# Substitutions in a nanobody against Spirosoma XisI

Target, the XisI protein from Spirosoma: MDTKITTYSAIVTQWLDEFVTRMNGGRSSEYELIADETHHHYQVIRTGWRKDVFEYNVVFHFQIKPTGKVWLLVNNTDILVTDDLIERGIPALDIVIGFLPEFMRSYSGFAVA

Starting nanobody: QVQLVETGGGLVQAGGSLRLSCVASGGSISNYVFGWFRQAPGKERDFVAGIIWNNGQTYYQDSVKGRFTISRDNAKNTVYLQMNSLKPEDTAVYYCKAVLKYVLGSEDDYYVWGRGTLVTVSS

This is the structural model for those sequences.
């Protein structure tokens, strides 16, 4: 359980760090990883001004539950991040697409809860 | 407020095909999950297929997998259900549903149903 959480946390954090680096392109800090290692919440946020509008978005939000399941709570991109997590060693049955209504999760190929 | 209108229902012979359309209007839909449901006479509404609008990921009930395809067209704010190899047991009123992916605690209406479109498959 702690080993699973540690392993999955590292995979999620590394994927998010790579995303932030790619999106910023070495020239900006609009994208930032925010991590709570105590409760295992991992977010990427984006902030910035577009003309006279301040943009604030949660781009990704993962939570690793005490059961060791990785919950994808927010994905505000068109990236199929779950496929990448599987490739990096998180079994599909340890991933929950948390923003899906429960009636769809049983058809997702991922865990229901 | 997002509104949904289904079209494309009708009478078709077994083995035939139909395409249903669900046109969304009245607001942004990028943060919605869409589903098709169906209700045969005397039965509950059953899930058929779903799609996450912003990334196009799809989900299907086992009984329709391989025969039905859900898709969307960003330019037309429309979700489609292509139904092939239709069987009499597919006869039902088909409903489109949209559900907000994220509710920020203040949304009054976080889901909406369409009025439905009748599909009749004759043997």
């Amino acid at each position: 359980m702690d080993t699973k959480i540690t392993t999955y946390s590292a995979i999620v954090t590394q994927w998010l760090d790579e995303f932030v680096t790619r999106m910023n392109g070495g020239r900006s800090s609009e994208y930032e990883l925010i991590a709570d290692e105590t409760h295992h919440h991992y977010q990427v946020i984006r902030t910035g001004w577009r003309k006279d509008v301040f943009e604030y978005n949660v781009v990704f939000h993962f939570q690793i539950k005490p059961t060791g399941k990785v919950w994808l709570l927010v994905n505000n991109t068109d990236i199929l991040v779950t496929d990448d997590l599987i490739e990096r060693g998180i079994p599909a049955l340890d991933i929950v697409i948390g923003f899906l209504p429960e009636f769809m999760r049983s058809y997702s190929g991922f865990a229901v809860a | 407020q997002v509104q949904l209108v289904e079209t494309g229902g009708g009478l078709v012979q077994a083995g035939g095909s139909l395409r249903l359309s669900c046109v969304a209007s009245g607001g942004s839909i990028s943060n919605y999950v869409f589903g098709w449901f169906r209700q045969a006479p005397g039965k509950e509404r059953d899930f058929v297929a779903g799609i996450i609008w912003n990334n196009g990921q799809t989900y299907y009930q086992d009984s329709v997998k391989g025969r039905f395809t859900i898709s969307r067209d960003n330019a037309k704010n429309t979700v489609y259900l292509q139904m092939n190899s239709l069987k009499p047991e597919d006869t039902a009123v088909y409903y489109c549903k949209a559900v907000l992916k994220y509710v920020l605690g203040s949304e009054d209406d976080y889901y909406v149903w369409g009025r439905g479109t009748l599909v009749t498959v004759s043997s």

Every structure and binding outcome described here was predicted by computation, not measured. Residues are numbered sequentially along each chain, not by an antibody scheme.

The site centred on a hydrophobic stretch of the target: loop residues F99, L100 and P101, helical F103 and M104, and nearby Y107. The binder covered it with all three complementarity-determining regions (CDRs) and framework residues F37, F47 and Q61. Alongside, CDR2 and CDR3 met a more polar target segment running from V74 to L80. Each design was made from and compared with the current lead, initially the starting nanobody.

## Y102→F

Binder Y102, in CDR3, lay against target V74 and F99 and hydrogen-bonded to the N75 backbone. Removing its hydroxyl was expected to hurt. No reliable binding pose emerged, suggesting that the hydrogen bond mattered.

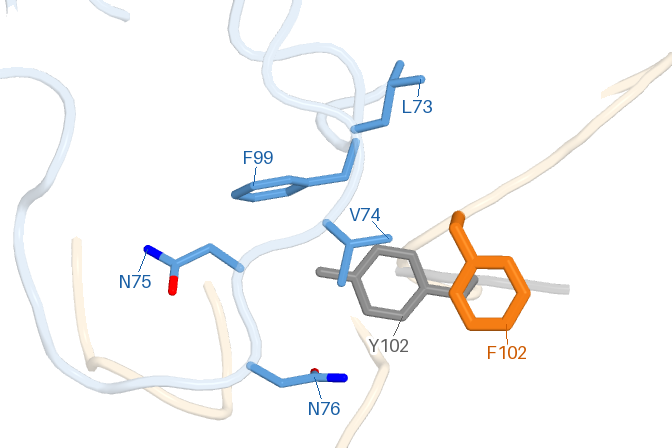
Y102→F near target V74, N75 and F99, with the old side chain gray, the new one orange and target residues blue. Only one of the repeated predictions is pictured each time, with dashes for its possible hydrogen bonds; the description keeps to bonds found in a majority of the models.

## V33→E/Y59→G

Binder V33 (CDR1) touched target L100, P101 and M104, while binder Y59 (CDR2) touched target L100, Y107 and S108. The pair was expected to hurt badly, and the complex could not be modelled with confidence. A buried charge, the loss of the ring's packing, or both may have been responsible.

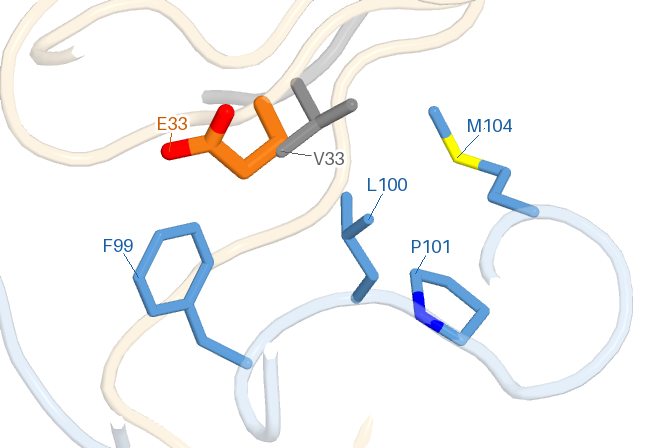
V33→E beside target L100, P101 and M104.

## G50→P

Binder G50, in CDR2, only grazed target M104. Proline here was expected to hurt severely. The pose was uncertain, but proline may have crowded the interface or distorted the binder's strand.

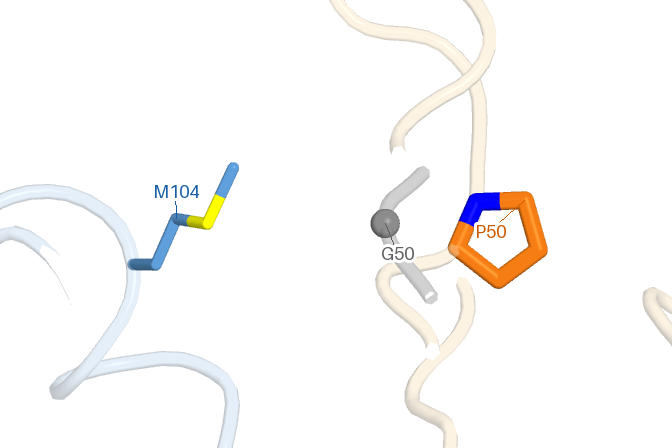
G50→P beside target M104.

## K97→R/Y102→R

In CDR3, K97 brushed target F103, and binder Y102 engaged target V74, N75 and F99. Two arginines were expected to hurt. Their contacts could not be assigned, though arginine plausibly made a poor replacement for a ring on nonpolar surface.

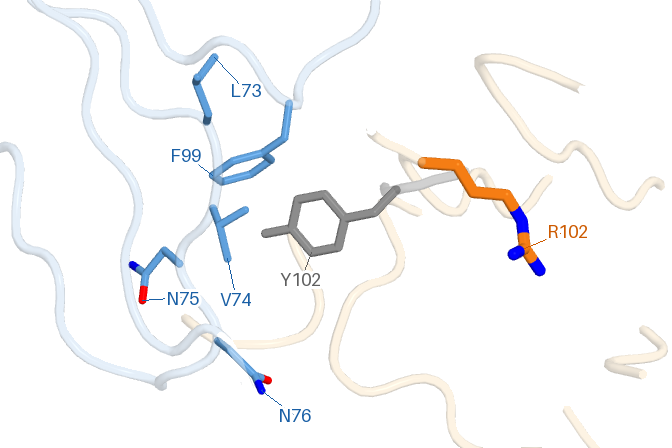
Y102→R near target V74, N75 and F99.

## Y59→R/Y102→L

This design replaced two binder tyrosines, Y59 over target L100, Y107 and S108, and Y102 beside target V74, N75 and F99. It was expected to hurt greatly and gave no dependable pose. Charge near hydrophobic residues and the missing hydroxyl were both possible causes.

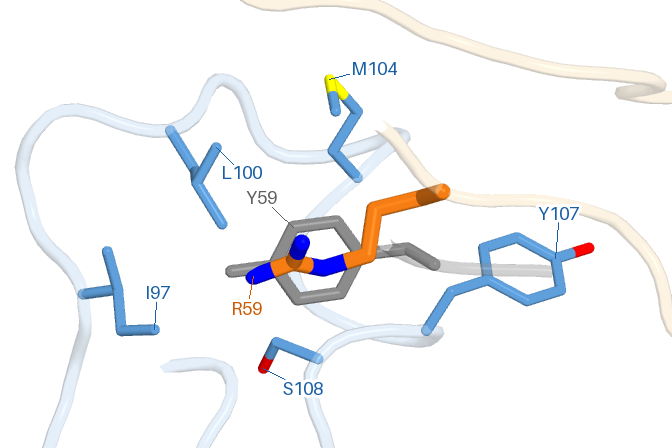
Y59→R near target L100, Y107 and S108.

## G50→L/I52→Q

In CDR2, G50 lay at the edge of target M104, and binder I52 rested on target F99 and L100. Changing both was expected to hurt badly. The binder's placement was unresolved, perhaps because leucine needed too much room or glutamine was too polar.

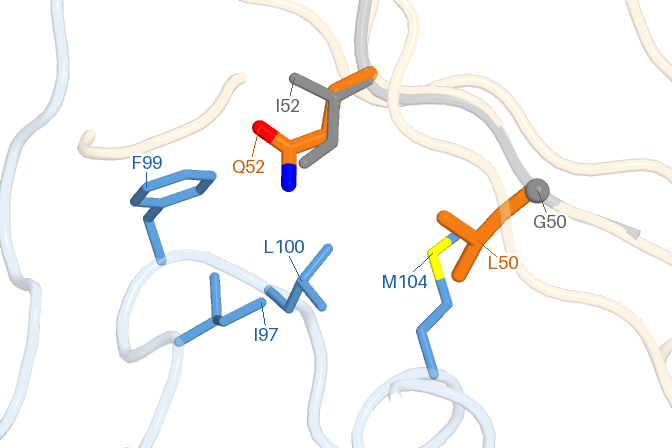
G50→L/I52→Q laid onto the earlier design's pose, with target F99, L100 and M104.

## I52→Y/N55→I

Binder I52 contacted target F99 and L100, and its CDR2 neighbour N55 contacted target D78 and L80. These substitutions were expected to hurt severely, leaving no trustworthy pose. Tyrosine may have been too large, or isoleucine ill suited to an acidic neighbour.

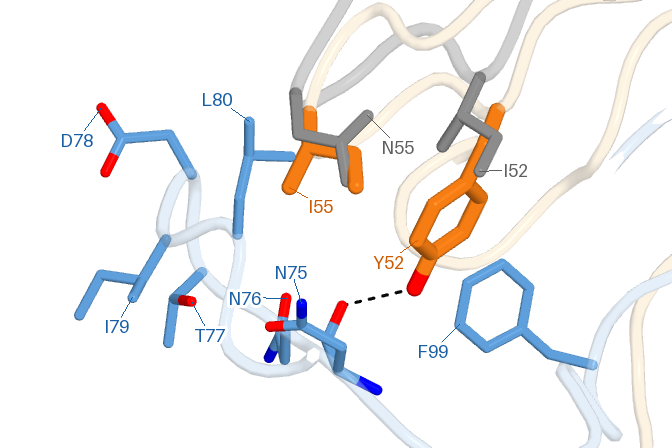
I52→Y/N55→I near target D78, L80 and F99.

## N54→V

Binder N54, in CDR2, hydrogen-bonded to the backbone of target T77. Valine was expected to make little difference and was not kept. It only skimmed target T77 and D78, suggesting that the bond was dispensable.

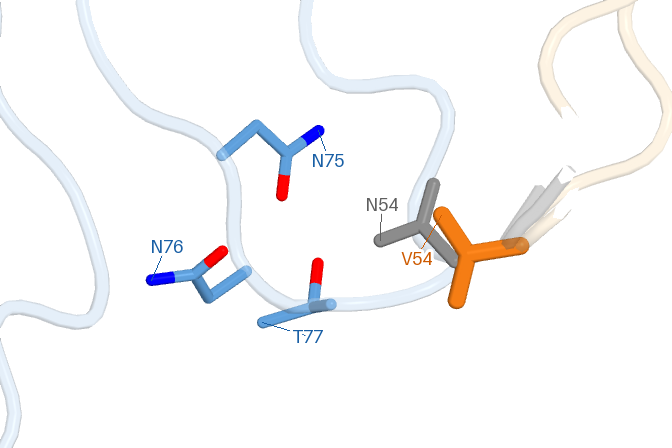
N54→V beside target N75, N76 and T77.

## K101→R/Y102→V

CDR3 residues K101 and Y102 both bonded to the target's N75 backbone and touched its F99, with the tyrosine also reaching its V74. Replacing them was expected to hurt. The new contacts were uncertain, but valine's lack of a ring and hydroxyl offered a likely explanation.

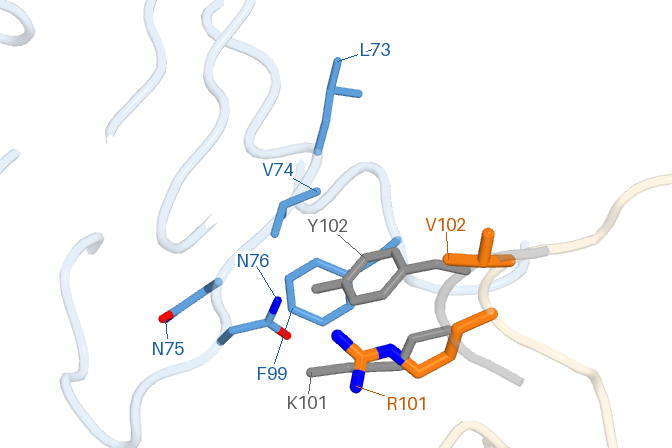
K101→R/Y102→V near target V74, N75 and F99.

## I52→T/K101→Q

Binder I52 touched target F99 and L100, while binder K101 met target F99 and N75. This design was expected to hurt, and its pose was unreliable. The shorter side chains may have covered target F99 less well.

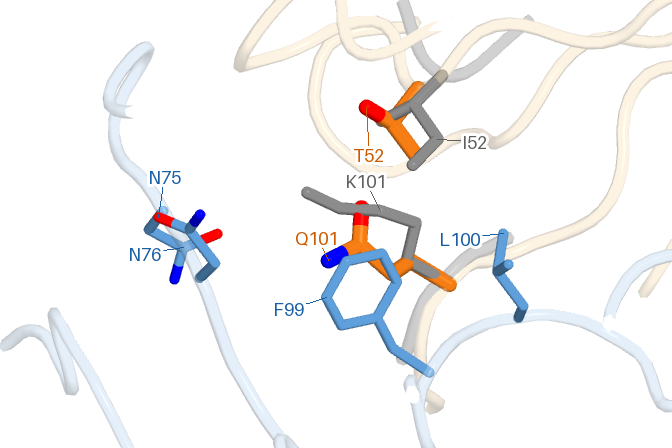
I52→T/K101→Q near target N75, F99 and L100.

## Q57→I/K97→M

Binder Q57 (CDR2) and K97 made glancing contact with target L80 and F103, respectively. Making both nonpolar was expected to hurt. No clear pose emerged, and the faint original contacts did not explain the result.

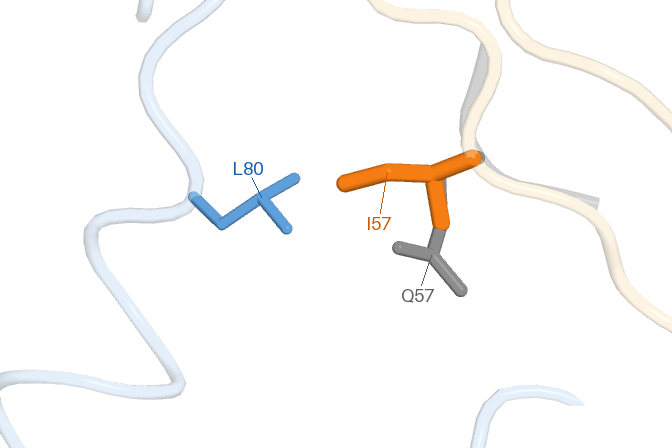
Q57→I beside target L80.

## G35→E/Y59→D

Binder G35 (CDR1) just reached target M104, and binder Y59 covered target L100, Y107 and S108. The two acids were expected to hurt greatly. The complex was poorly defined, possibly because carboxylates are costly to bury against nonpolar surface.

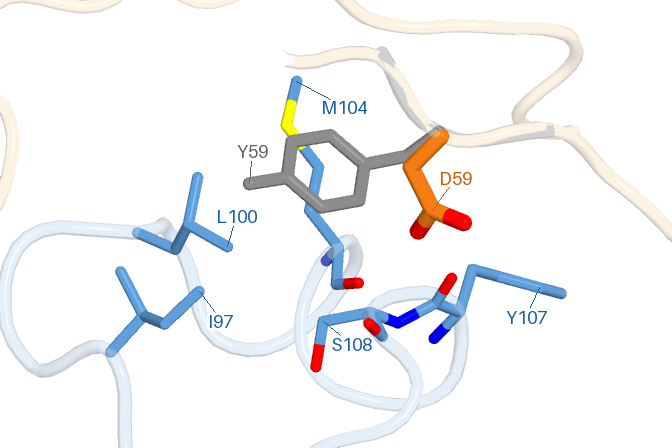
Y59→D laid onto the earlier design's pose, with target L100, M104, Y107 and S108.

## V99→F

Binder V99, in CDR3, touched target P101. Phenylalanine was expected to help, and this design became the current lead. The ring reached target P101, F103 and M104, probably filling space that valine had left open. Elsewhere, binder Y59 gained contact with target M104, while binder V33 lost target P101.

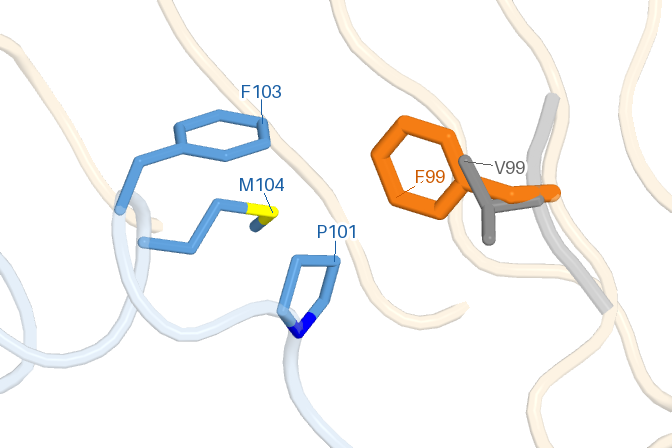
V99→F beside target P101, F103 and M104.

## I52→A/Q57→L

In the current lead, binder I52 sat on target F99 and L100, and binder Q57 rested against target L80. The pair was expected to hurt badly and was dropped. No firm pose was obtained, but alanine may have left a cavity over the hydrophobic loop.

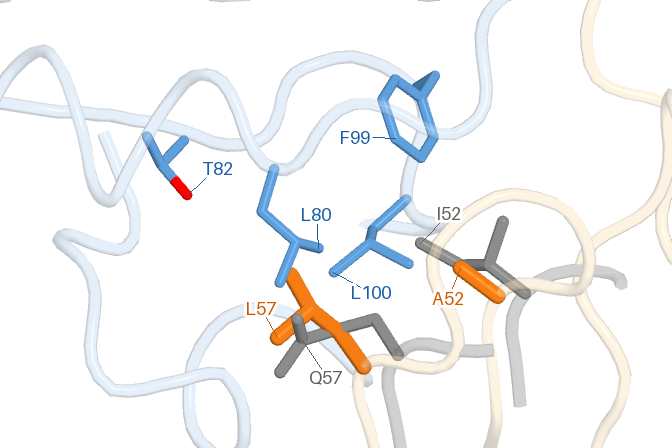
I52→A/Q57→L near target L80, T82, F99 and L100.

## N54→T/Y59→L

Binder N54 bonded to the target's T77 backbone, and binder Y59 touched target L100, M104, Y107 and S108. Together the substitutions were expected to help greatly, and both entered the current lead.

Binder T54 only brushed target N75, T77 and D78, while binder L59 kept target M104, Y107 and S108. Binder Q57 gained a hydrogen bond to target T82. A smaller but still hydrophobic residue at 59 may have let CDR2 settle better, although neither substitution was tested alone.

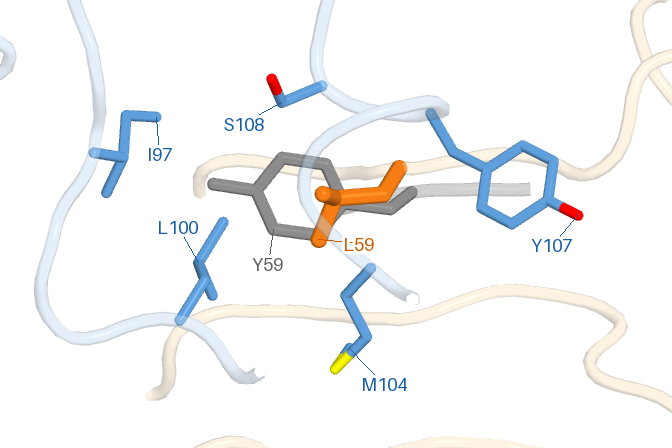
Y59→L near target L100, M104, Y107 and S108.

## T54→L/V103→Y

Binder T54 lightly touched target N75, T77 and D78, whereas binder V103 (CDR3) had no consistent target contact. This design was expected to help and became the current lead. Binder L54 lay against target N76, T77 and D78, while binder Y103 found no stable partner. Leucine's longer reach was a plausible cause, but an indirect effect of the tyrosine could not be excluded.

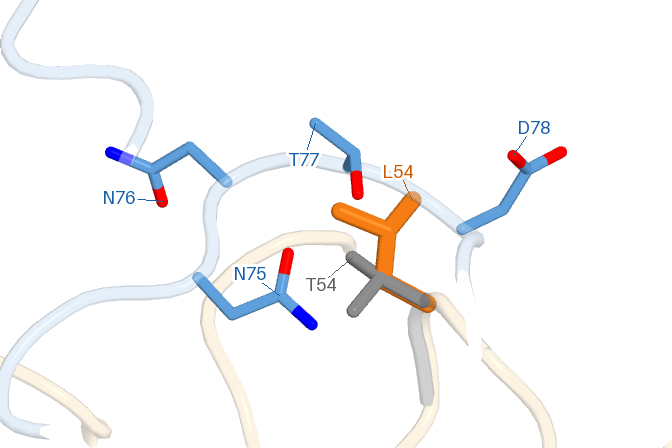
T54→L beside target N76, T77 and D78.

## S30→K/N55→T

Binder S30 (CDR1) made no lasting target contact, and binder N55 touched target D78 and L80. The changes were expected neither to help nor to hurt, so the current lead stood. The lysine stayed unengaged and the threonine retained only target D78, suggesting that this position's contact with target L80 was not essential.

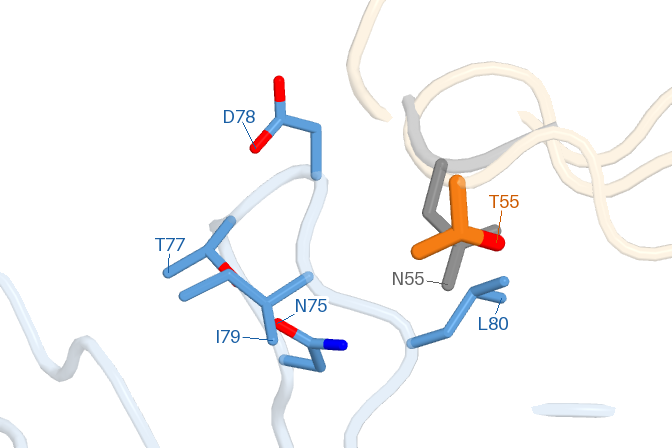
N55→T near target T77, D78 and L80.

## N31→T/N55→T

Binder N31 (CDR1) grazed target N76, while binder N55 met target D78 and L80. Little change was expected from the two threonines, and neither was kept. Binder T31 had no persistent contact, and binder T55 again held only target D78. The lost contacts probably contributed little.

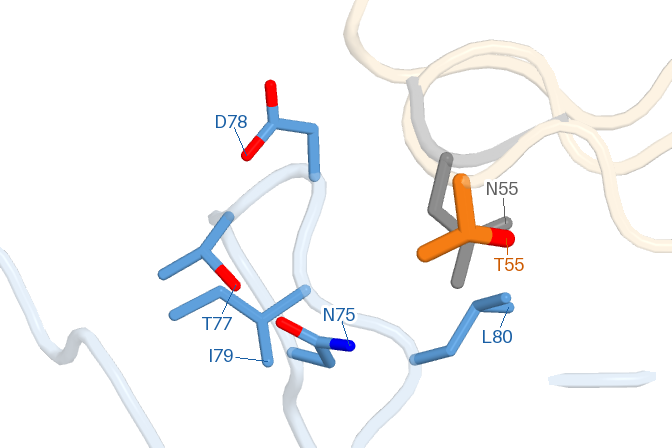
N55→T beside target D78, I79 and L80.

## F99→W

In the current lead, binder F99 rested on target P101 and F103. Tryptophan was expected to leave binding about the same and was not adopted. It touched target P101 and M104, apparently trading one hydrophobic contact for another.

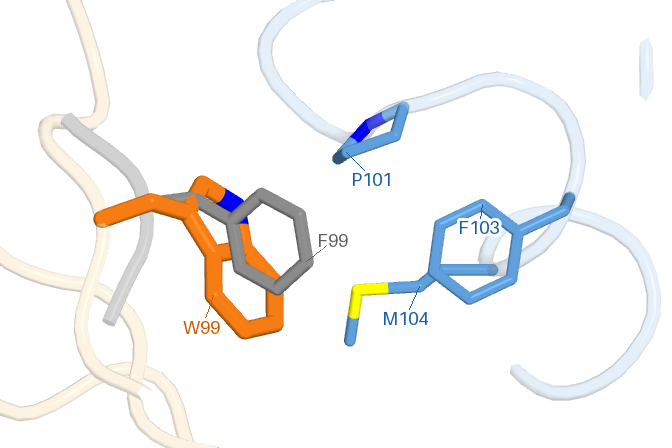
Binder F99→W beside target P101, F103 and M104.

## The best design and what the target wants

The best design carried N54→L/Y59→L/V99→F/V103→Y, which together were expected to help greatly relative to the start. Its interface was predicted with confidence.

Best design: QVQLVETGGGLVQAGGSLRLSCVASGGSISNYVFGWFRQAPGKERDFVAGIIWLNGQTLYQDSVKGRFTISRDNAKNTVYLQMNSLKPEDTAVYYCKAFLKYYLGSEDDYYVWGRGTLVTVSS

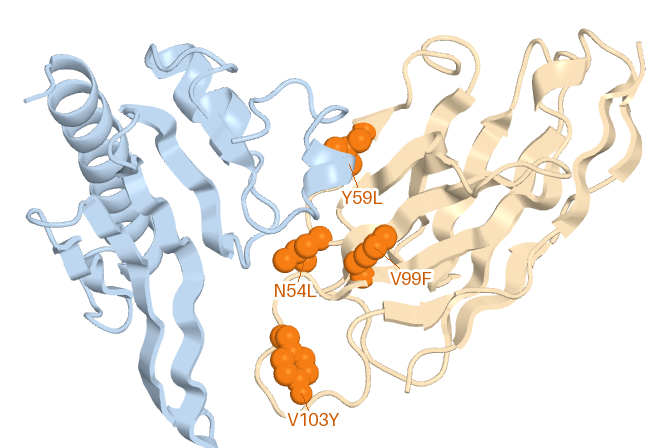
The whole final complex, with the target pale blue, the binder pale orange and side chains that differ from the start as orange spheres.

The predictions favored hydrophobic cover for the target's F99 to Y107 stretch, supplied by binder V33, F37, F47, I52, L59 and an aromatic residue at 99. There, phenylalanine improved on valine, and tryptophan added nothing further. Leucine at binder 54, introduced together with Y103, appeared to suit the target's N76 to D78 loop.

Around this core, the favored design had specific hydrogen bonds: binder K101 and Y102 to the target's N75 backbone, binder Q57 to target T82, and binder Q61 to target Y107. Even phenylalanine fell short of tyrosine at binder 102, whereas binder positions 30, 31 and 55 tolerated the polar replacements tried.

The predictions disfavored proline at binder 50. They also disfavored designs that put charge at binder 33, 35 or 59, placed leucine at 50, or replaced I52, K97 or K101, although that evidence came only from paired substitutions.